Q: What is the target, and where is its site?

A: It is a DUF3562 domain-containing protein, possibly just one domain of it. The site is a helical surface mixing acidic and nonpolar side chains, and the binder is a nanobody. All structures and binding effects here are computed rather than measured.

Q: We start from these sequences, numbered sequentially rather than by an antibody scheme.

Target: MADRAREDEAIHGVVERLTDDLSATRSPAEVEAAVAKAHASFTGRPVREFVPVLVERKARALLSDSRAGQ

Starting nanobody: QVQLVESGGGLAQAGGSLRLSCAASGRTSSIISTAWFRQPPGKEREFVAAGYRSLPVSYYADSVKGRFTISRDNAKNTVYLQMNSLKPEDTAVYYCAAAPRISRRSEEEYEYWGQGTQVTVSS

The predicted pose of the binder on its target:
């Protein structure tokens, strides 16, 4: 319960950080959608401590792959 | 250049329910955060609930947790506030607010505001 709220806040931080980092090439809406998709892929993980770090890495990769296809 | 219009307010009995709607128009694809605030008579405007375009997380004020639910229909560019188990203390003007970034509980984080809709709960 408190851990889930802390995880959610960390995920919001990932959106904020990636939006800033990728502002030249990605809209804030694209970043949020990629983070949401990455976060959903870890729903089944029993150990949650590093999920935000893994989400940031995966979302960054998703956003790079989308750019490559343009 | 986003416009927000609230609807669904009115008079309810204690224990009853209302659903508020916030319809957005204009450049709605830029909106990431949407929140409900309320201003009770003679009091400062206060946070009620917040939700997001893509993230499934919602925030609620402690006073409404378990009674109110924020939801979204992106196809209609509309955000809802389902208000159950209403109390006289929920009487207020309810405002919809939106922002193009992750925004939380503070009014200053939101750029676009509706005109408000009155909710009155009688005992």
């Amino acid at each position: 319960m408190a851990d889930r709220a802390r995880e959610d806040e960390a995920i919001h931080g990932v959106v904020e950080r990636l939006t800033d980092d990728l502002s030249a090439t990605r809209s804030p809406a694209e970043v949020e959608a990629a983070v949401a998709k990455a976060h959903a892929s870890f729903t089944g993980r029993p150990v949650r401590e590093f999920v935000p770090v893994l989400v940031e890495r995966k979302a960054r990769a998703l956003l790079s792959d989308s750019r490559a296809g343009q | 250049q986003v416009q927000l219009v609230e609807s669904g307010g009115g008079l309810a009995q204690a224990g009853g329910s209302l659903r508020l709607s916030c319809a957005a128009s204009g450049r709605t694809s830029s909106i990431i955060s949407t929140a409900w605030f309320r201003q009770p008579p003679g009091k400062e405007r206060e946070f009620v609930a917040a939700g997001y375009r893509s993230l499934p997380v919602s925030y609620y004020a402690d006073s409404v947790k378990g009674r109110f639910t924020i939801s979204r229909d992106n196809a209609k560019n509309t955000v809802y506030l389902q208000m159950n188990s209403l109390k006289p203390e929920d009487t207020a003007v309810y405002y919809c607010a939106a922002a193009p970034r992750i925004s939380r509980r503070s009014e200053e984080e939101y750029e676009y505001w509706g005109q408000g809709t009155q909710v009155t709960v009688s005992s």

Each variant is made from the best design so far, the incumbent, and compared with it. In CDR1, Ile32 rests against target Pro28, Ala29 and Glu32. Which direction does predicted binding move with I32V?

A: Upward, making this the incumbent. Valine keeps all three contacts, while binder Arg101 gains a salt bridge to target Asp20 and binder Tyr59 loses a hydrogen bond to target Glu9. The smaller side chain may let the loops settle differently.

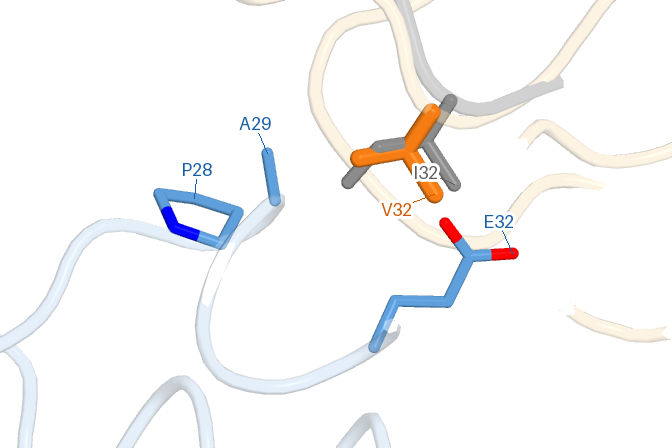
I32V beside target Pro28, Ala29 and Glu32, with the old side chain gray, the new one orange and target residues blue. In every panel, a dashed line is a polar contact in that particular model; the description keeps to bonds found in a majority of the models.

Q: Pro100 in CDR3 only grazes target Pro28. What outcome would you anticipate from P100R?

A: A predicted improvement, and it is kept. Arginine is just as peripheral, so the contacts don't explain the gain. Removing proline's backbone constraint might help.

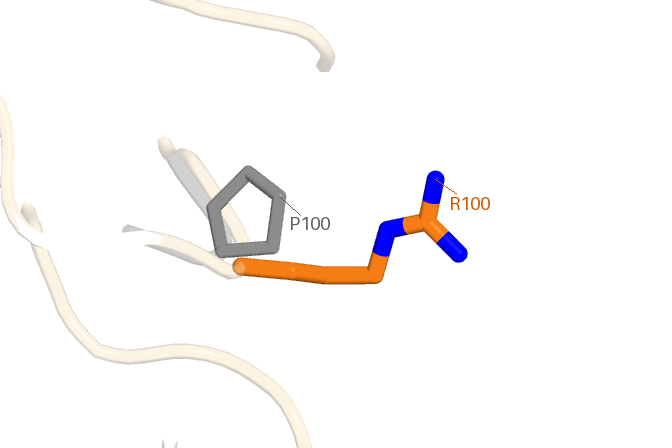
P100R, with no target residue near enough to draw.

Q: Ser33 in CDR1 makes no consistent contact with the target. Is the S33Q variant predicted to bind more strongly?

A: No, far more weakly. Glutamine just brushes target His12. Binder Tyr52 gains contacts, but binder Ser54 loses its hold on target Glu32 and the Arg101 salt bridge disappears. The longer side chain probably disturbs neighboring loops.

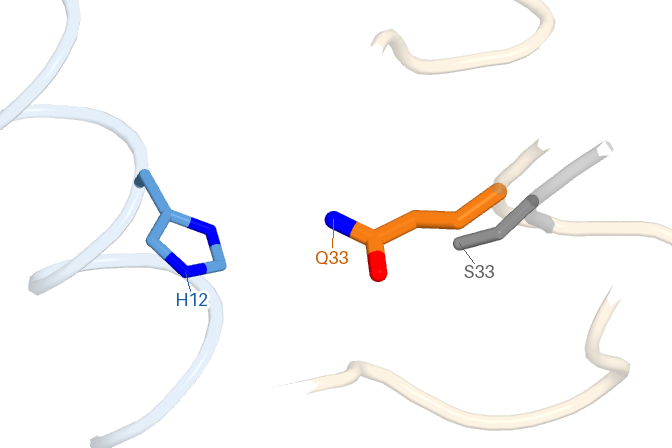
S33Q with target His12.

Q: In CDR2, Leu55 lies against target Ile11, Glu32 and Ala36, with a backbone hydrogen bond to Glu32, and Val57 touches target Asp8. Could L55D with V57N boost binding?

A: No, predicted binding falls sharply, and no reliable pose emerges. Putting polar groups against a partly nonpolar patch, one of them a negative charge near Glu32, is plausibly costly, though the two effects cannot be separated.

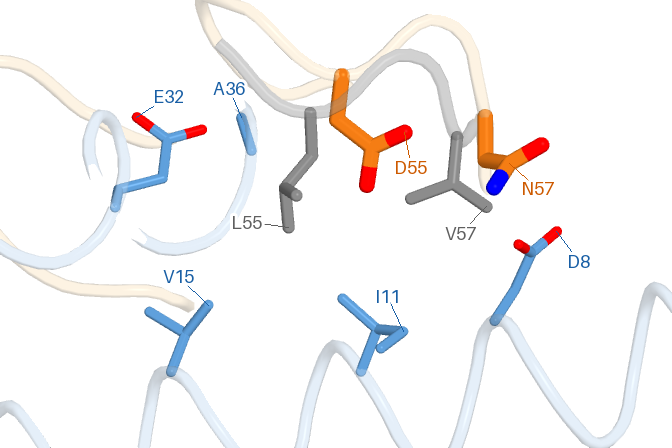
L55D and V57N laid onto the earlier pose, with target Asp8, Ile11, Val15, Glu32 and Ala36.

Q: Which way does predicted binding go with V57I alone, at that same contact with target Asp8?

A: Upward, and the variant becomes the incumbent. Isoleucine keeps Asp8 and also reaches target Ile11. The added nonpolar contact seems to outweigh a lost backbone hydrogen bond between binder Arg53 and target Glu32.

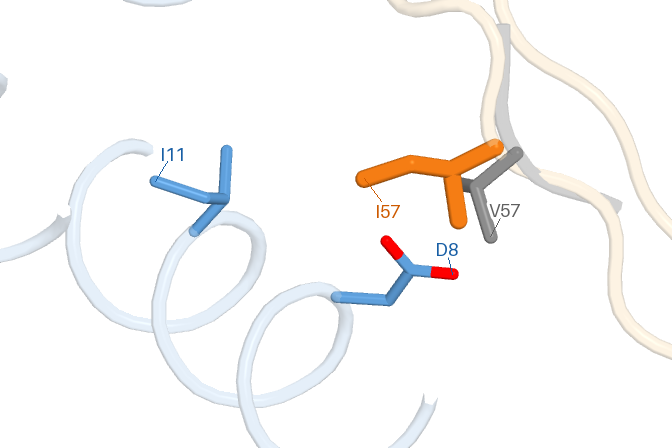
V57I with target Asp8 and Ile11.

Q: Ile102 in CDR3 sits against target His12, Val15 and Glu16. What would you expect from I102R?

A: A steep predicted decline, with no dependable placement of the binder. Although acidic residues are nearby, a long, charged side chain probably fits poorly against His12 and Val15.

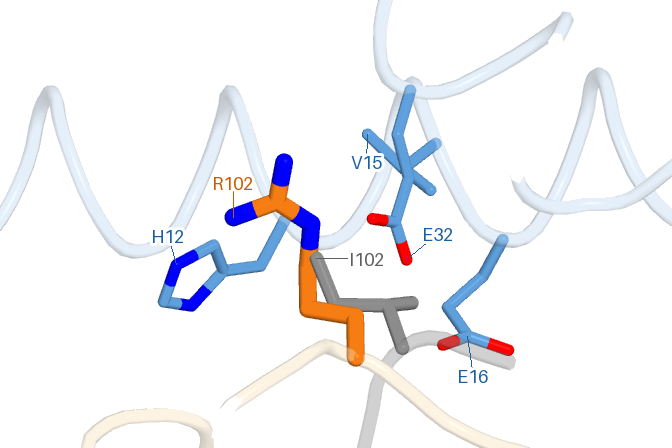
I102R with target His12, Val15, Glu16 and Glu32.

Q: Its neighbor Ser103 makes only glancing contact with target His12. Is S103A predicted to bind more strongly?

A: No, it appears comparable, so the incumbent stays. Alanine makes the same faint contact, suggesting that the hydroxyl contributes little.

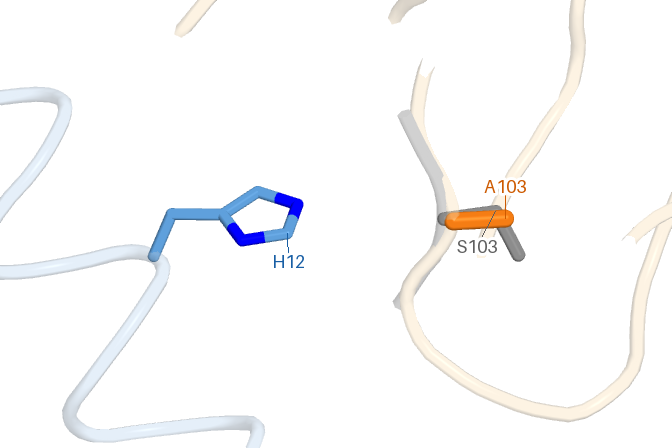
S103A with target His12.

Q: Tyr52 in CDR2 leans on target His12, and binder Leu55 contacts target Ile11, Glu32 and Ala36. Could Y52E with L55Q strengthen binding?

A: No, the prediction is much weaker, and the pose is uncertain. The pair replaces an aromatic ring and a nonpolar side chain with polar groups, and adds negative charge near an acidic surface. Either substitution could be responsible.

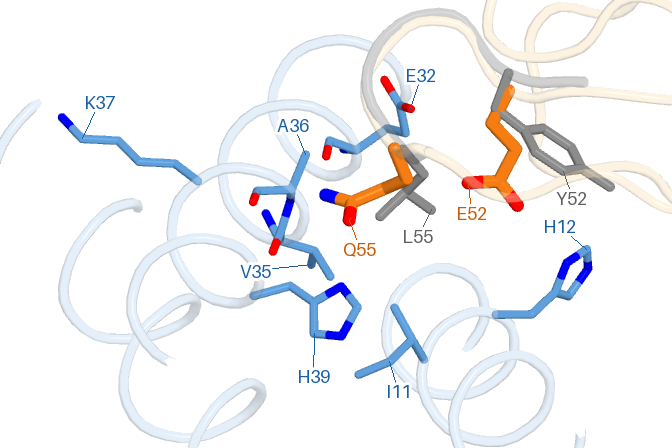
L55Q and Y52E laid onto the earlier pose, with target Ile11, His12, Glu32, Val35, Ala36, Lys37 and His39.

Q: Arg104 in CDR3 forms salt bridges with target Glu9 and Glu16 and touches His12. Where does predicted binding move if R104P is combined with L55I, at the leucine facing target Ile11, Glu32 and Ala36?

A: Far downward, leaving no trustworthy pose. Proline cannot make those salt bridges and restricts the loop, while isoleucine branches closer to the backbone than leucine and may fit differently. Their shares of the loss are unknown.

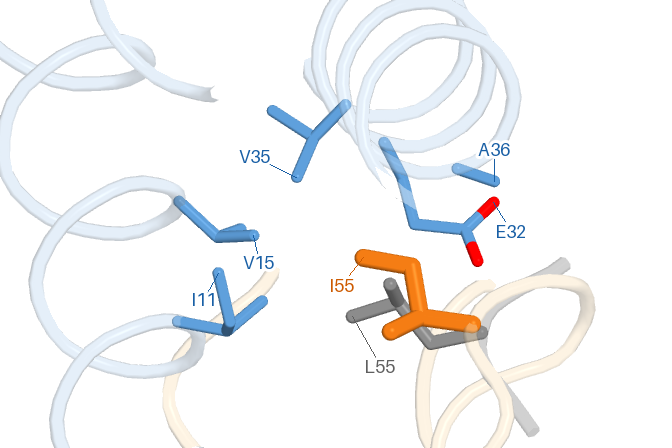
The L55I substitution with target Ile11, Val15, Glu32, Val35 and Ala36.

Q: Ser29 in CDR1 skims target Ala29. What would you anticipate from S29N together with R104W, replacing the arginine that bridges target Glu9 and Glu16?

A: A predicted decline. Asn29 has no stable contact, and Trp104 keeps target His12 but neither salt bridge. Binder Arg101 also loses its bridge to target Asp20. Lost charge pairing is a likely cause, though neither substitution is isolated.

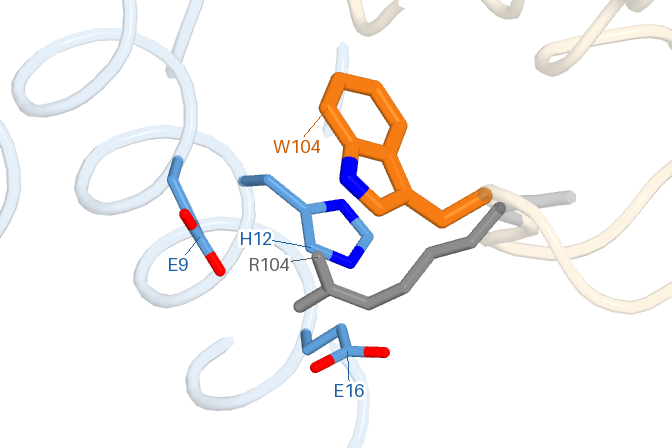
The R104W substitution with target Glu9, His12 and Glu16.

Q: Binder Tyr52 touches target His12, and binder Ile102 touches His12, Val15 and Glu16. Is the variant with Y52F and I102A predicted to bind more strongly?

A: Yes, and both are carried forward. Phe52 keeps His12 and adds target Glu32, while Ala102 retains His12 and Val15. Binder Leu55 trades its packing against Glu32 for target His39. Trimming both side chains may allow a closer fit, but neither can be credited alone.

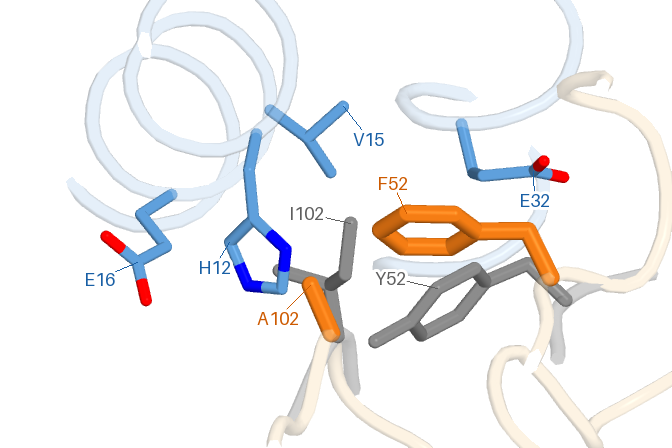
I102A and Y52F with target His12, Val15, Glu16 and Glu32.

Q: Binder Leu55 now meets target Ile11, Val35, Ala36 and His39, keeping its backbone bond to Glu32, and binder Ile57 touches target Asp8 and Ile11. Could L55V with I57Y boost binding?

A: No, modelled binding drops heavily, with no convincing pose. Valine may be too short to span the patch, tyrosine may be too bulky beside Ile11, or both.

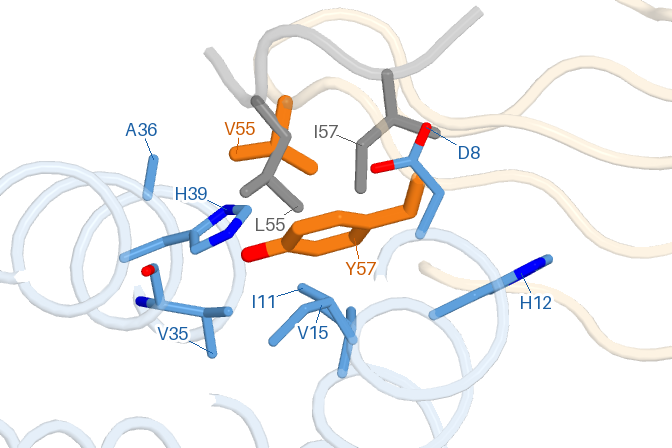
L55V and I57Y with target Asp8, Ile11, His12, Val15, Val35, Ala36 and His39.

Q: Tyr59 in CDR2 lies against target His12 and hydrogen-bonds to it. Which direction does predicted binding take with Y59L?

A: Steeply downward. Leucine touches target Glu9 and His12 but cannot make the hydrogen bond, and binder Ala102 loses His12 too. Gains elsewhere, including a salt bridge from binder Arg105 to Glu9, do not compensate. Tyrosine's ring and hydroxyl appear to suit this histidine particularly well.

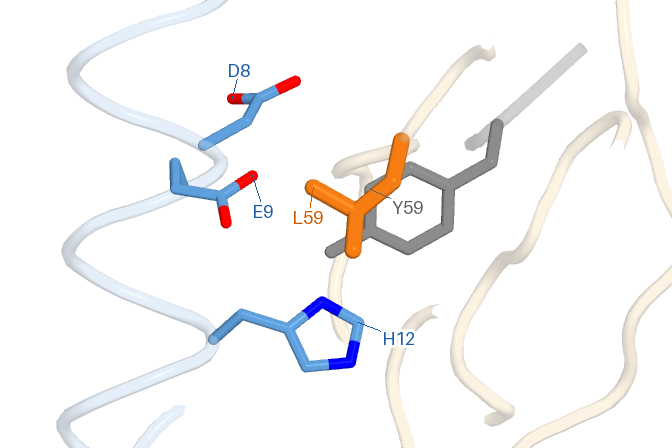
Y59L with target Asp8, Glu9 and His12.

Q: Take binder Leu55, against target Ile11, Val35, Ala36 and His39, and binder Arg104, paired with target Glu9 and Glu16. What would you expect from L55Y with R104E?

A: A large predicted decline, and the binder has no well-defined placement. Glutamate would probably repel the two acids that arginine attracts, and tyrosine may crowd leucine's patch. Either could be enough.

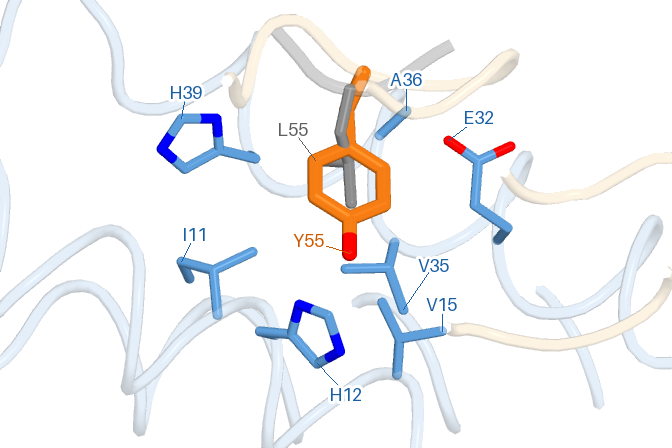
The L55Y substitution laid onto the earlier pose, with target Ile11, His12, Val15, Glu32, Val35, Ala36 and His39.

Q: Ser54 in CDR2 hydrogen-bonds to target Glu32 through both backbone and side chain, while binder Ser103 still only grazes target His12. Is the variant with S54L and S103A predicted to bind more strongly?

A: Yes, and it becomes the incumbent. Leu54 keeps the backbone bond and settles against target Glu32 and Ala33, and binder Leu55 regains its packing against Glu32. Ala103 remains marginal. Since S103A alone changes little in an earlier design, the gain probably comes from leucine, whose packing seems worth more than serine's hydroxyl.

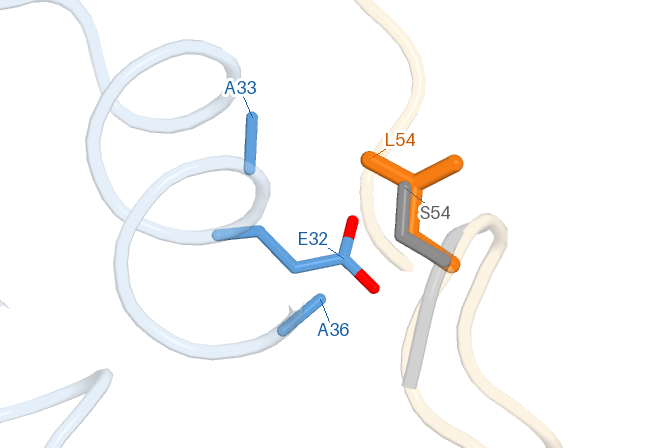
The S54L substitution with target Glu32, Ala33 and Ala36.

Q: Binder Ser29 and Arg100 lightly brush target Ala29 and Pro28, respectively. Could S29N with R100A boost binding?

A: No, predicted binding stays about level, and the incumbent stands. Both contacts remain faint. Unless the effects cancel, this suggests that the earlier gain at position 100 owes more to losing proline than to adding arginine.

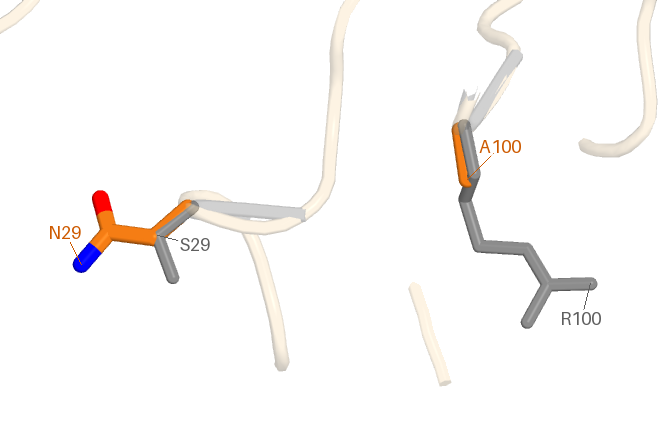
S29N and R100A, with no target residue near enough to draw.

Q: Which design is best overall?

A: The one carrying I32V, Y52F, S54L, V57I, P100R, I102A and S103A. It is predicted to bind far better than the starting nanobody, with a confidently modelled interface.

Final nanobody: QVQLVESGGGLAQAGGSLRLSCAASGRTSSIVSTAWFRQPPGKEREFVAAGFRLLPISYYADSVKGRFTISRDNAKNTVYLQMNSLKPEDTAVYYCAAARRAARRSEEEYEYWGQGTQVTVSS

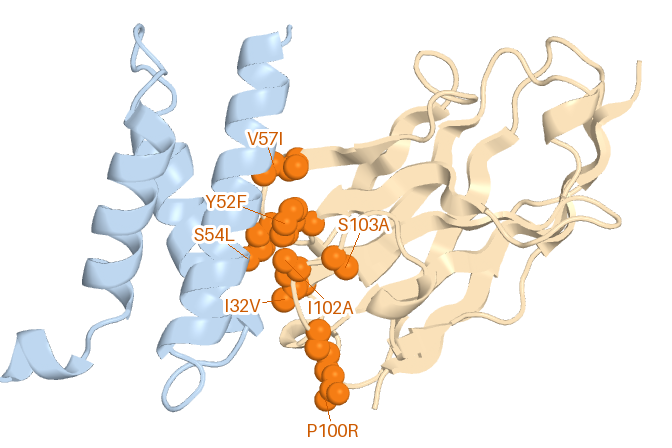
The whole final complex, with the target pale blue, the binder pale orange and side chains that differ from the start as orange spheres.

Q: What does this target want from a binder?

A: The predictions favor nonpolar contacts across its helices, supported by a few well-placed polar ones. In CDR2, binder Leu55 spans target Ile11, Val35, Ala36 and His39, with Ile57 also reaching Ile11 and Leu54 covering Glu32 and Ala33. The backbones of Leu54 and Leu55 hydrogen-bond to Glu32. In CDR1, a compact valine at position 32 suits target Pro28, Ala29 and Glu32.

Around target His12, they favor an aromatic ring at binder position 52, a hydrogen-bonding tyrosine at 59 and a small nonpolar residue at 102. Positive charge belongs at binder Arg104, facing target Glu9 and Glu16, and at binder Arg101, facing target Asp20. Binder positions 29 and 103 seem tolerant, as does 100 once proline is gone.

They disfavor glutamine at binder position 33, arginine at 102 and leucine at 59. Every variant replacing Leu55 or Arg104 also fares worse in the predictions, though always with a second substitution, so the cautious course is to keep both and avoid adding acidic side chains against this already acidic surface.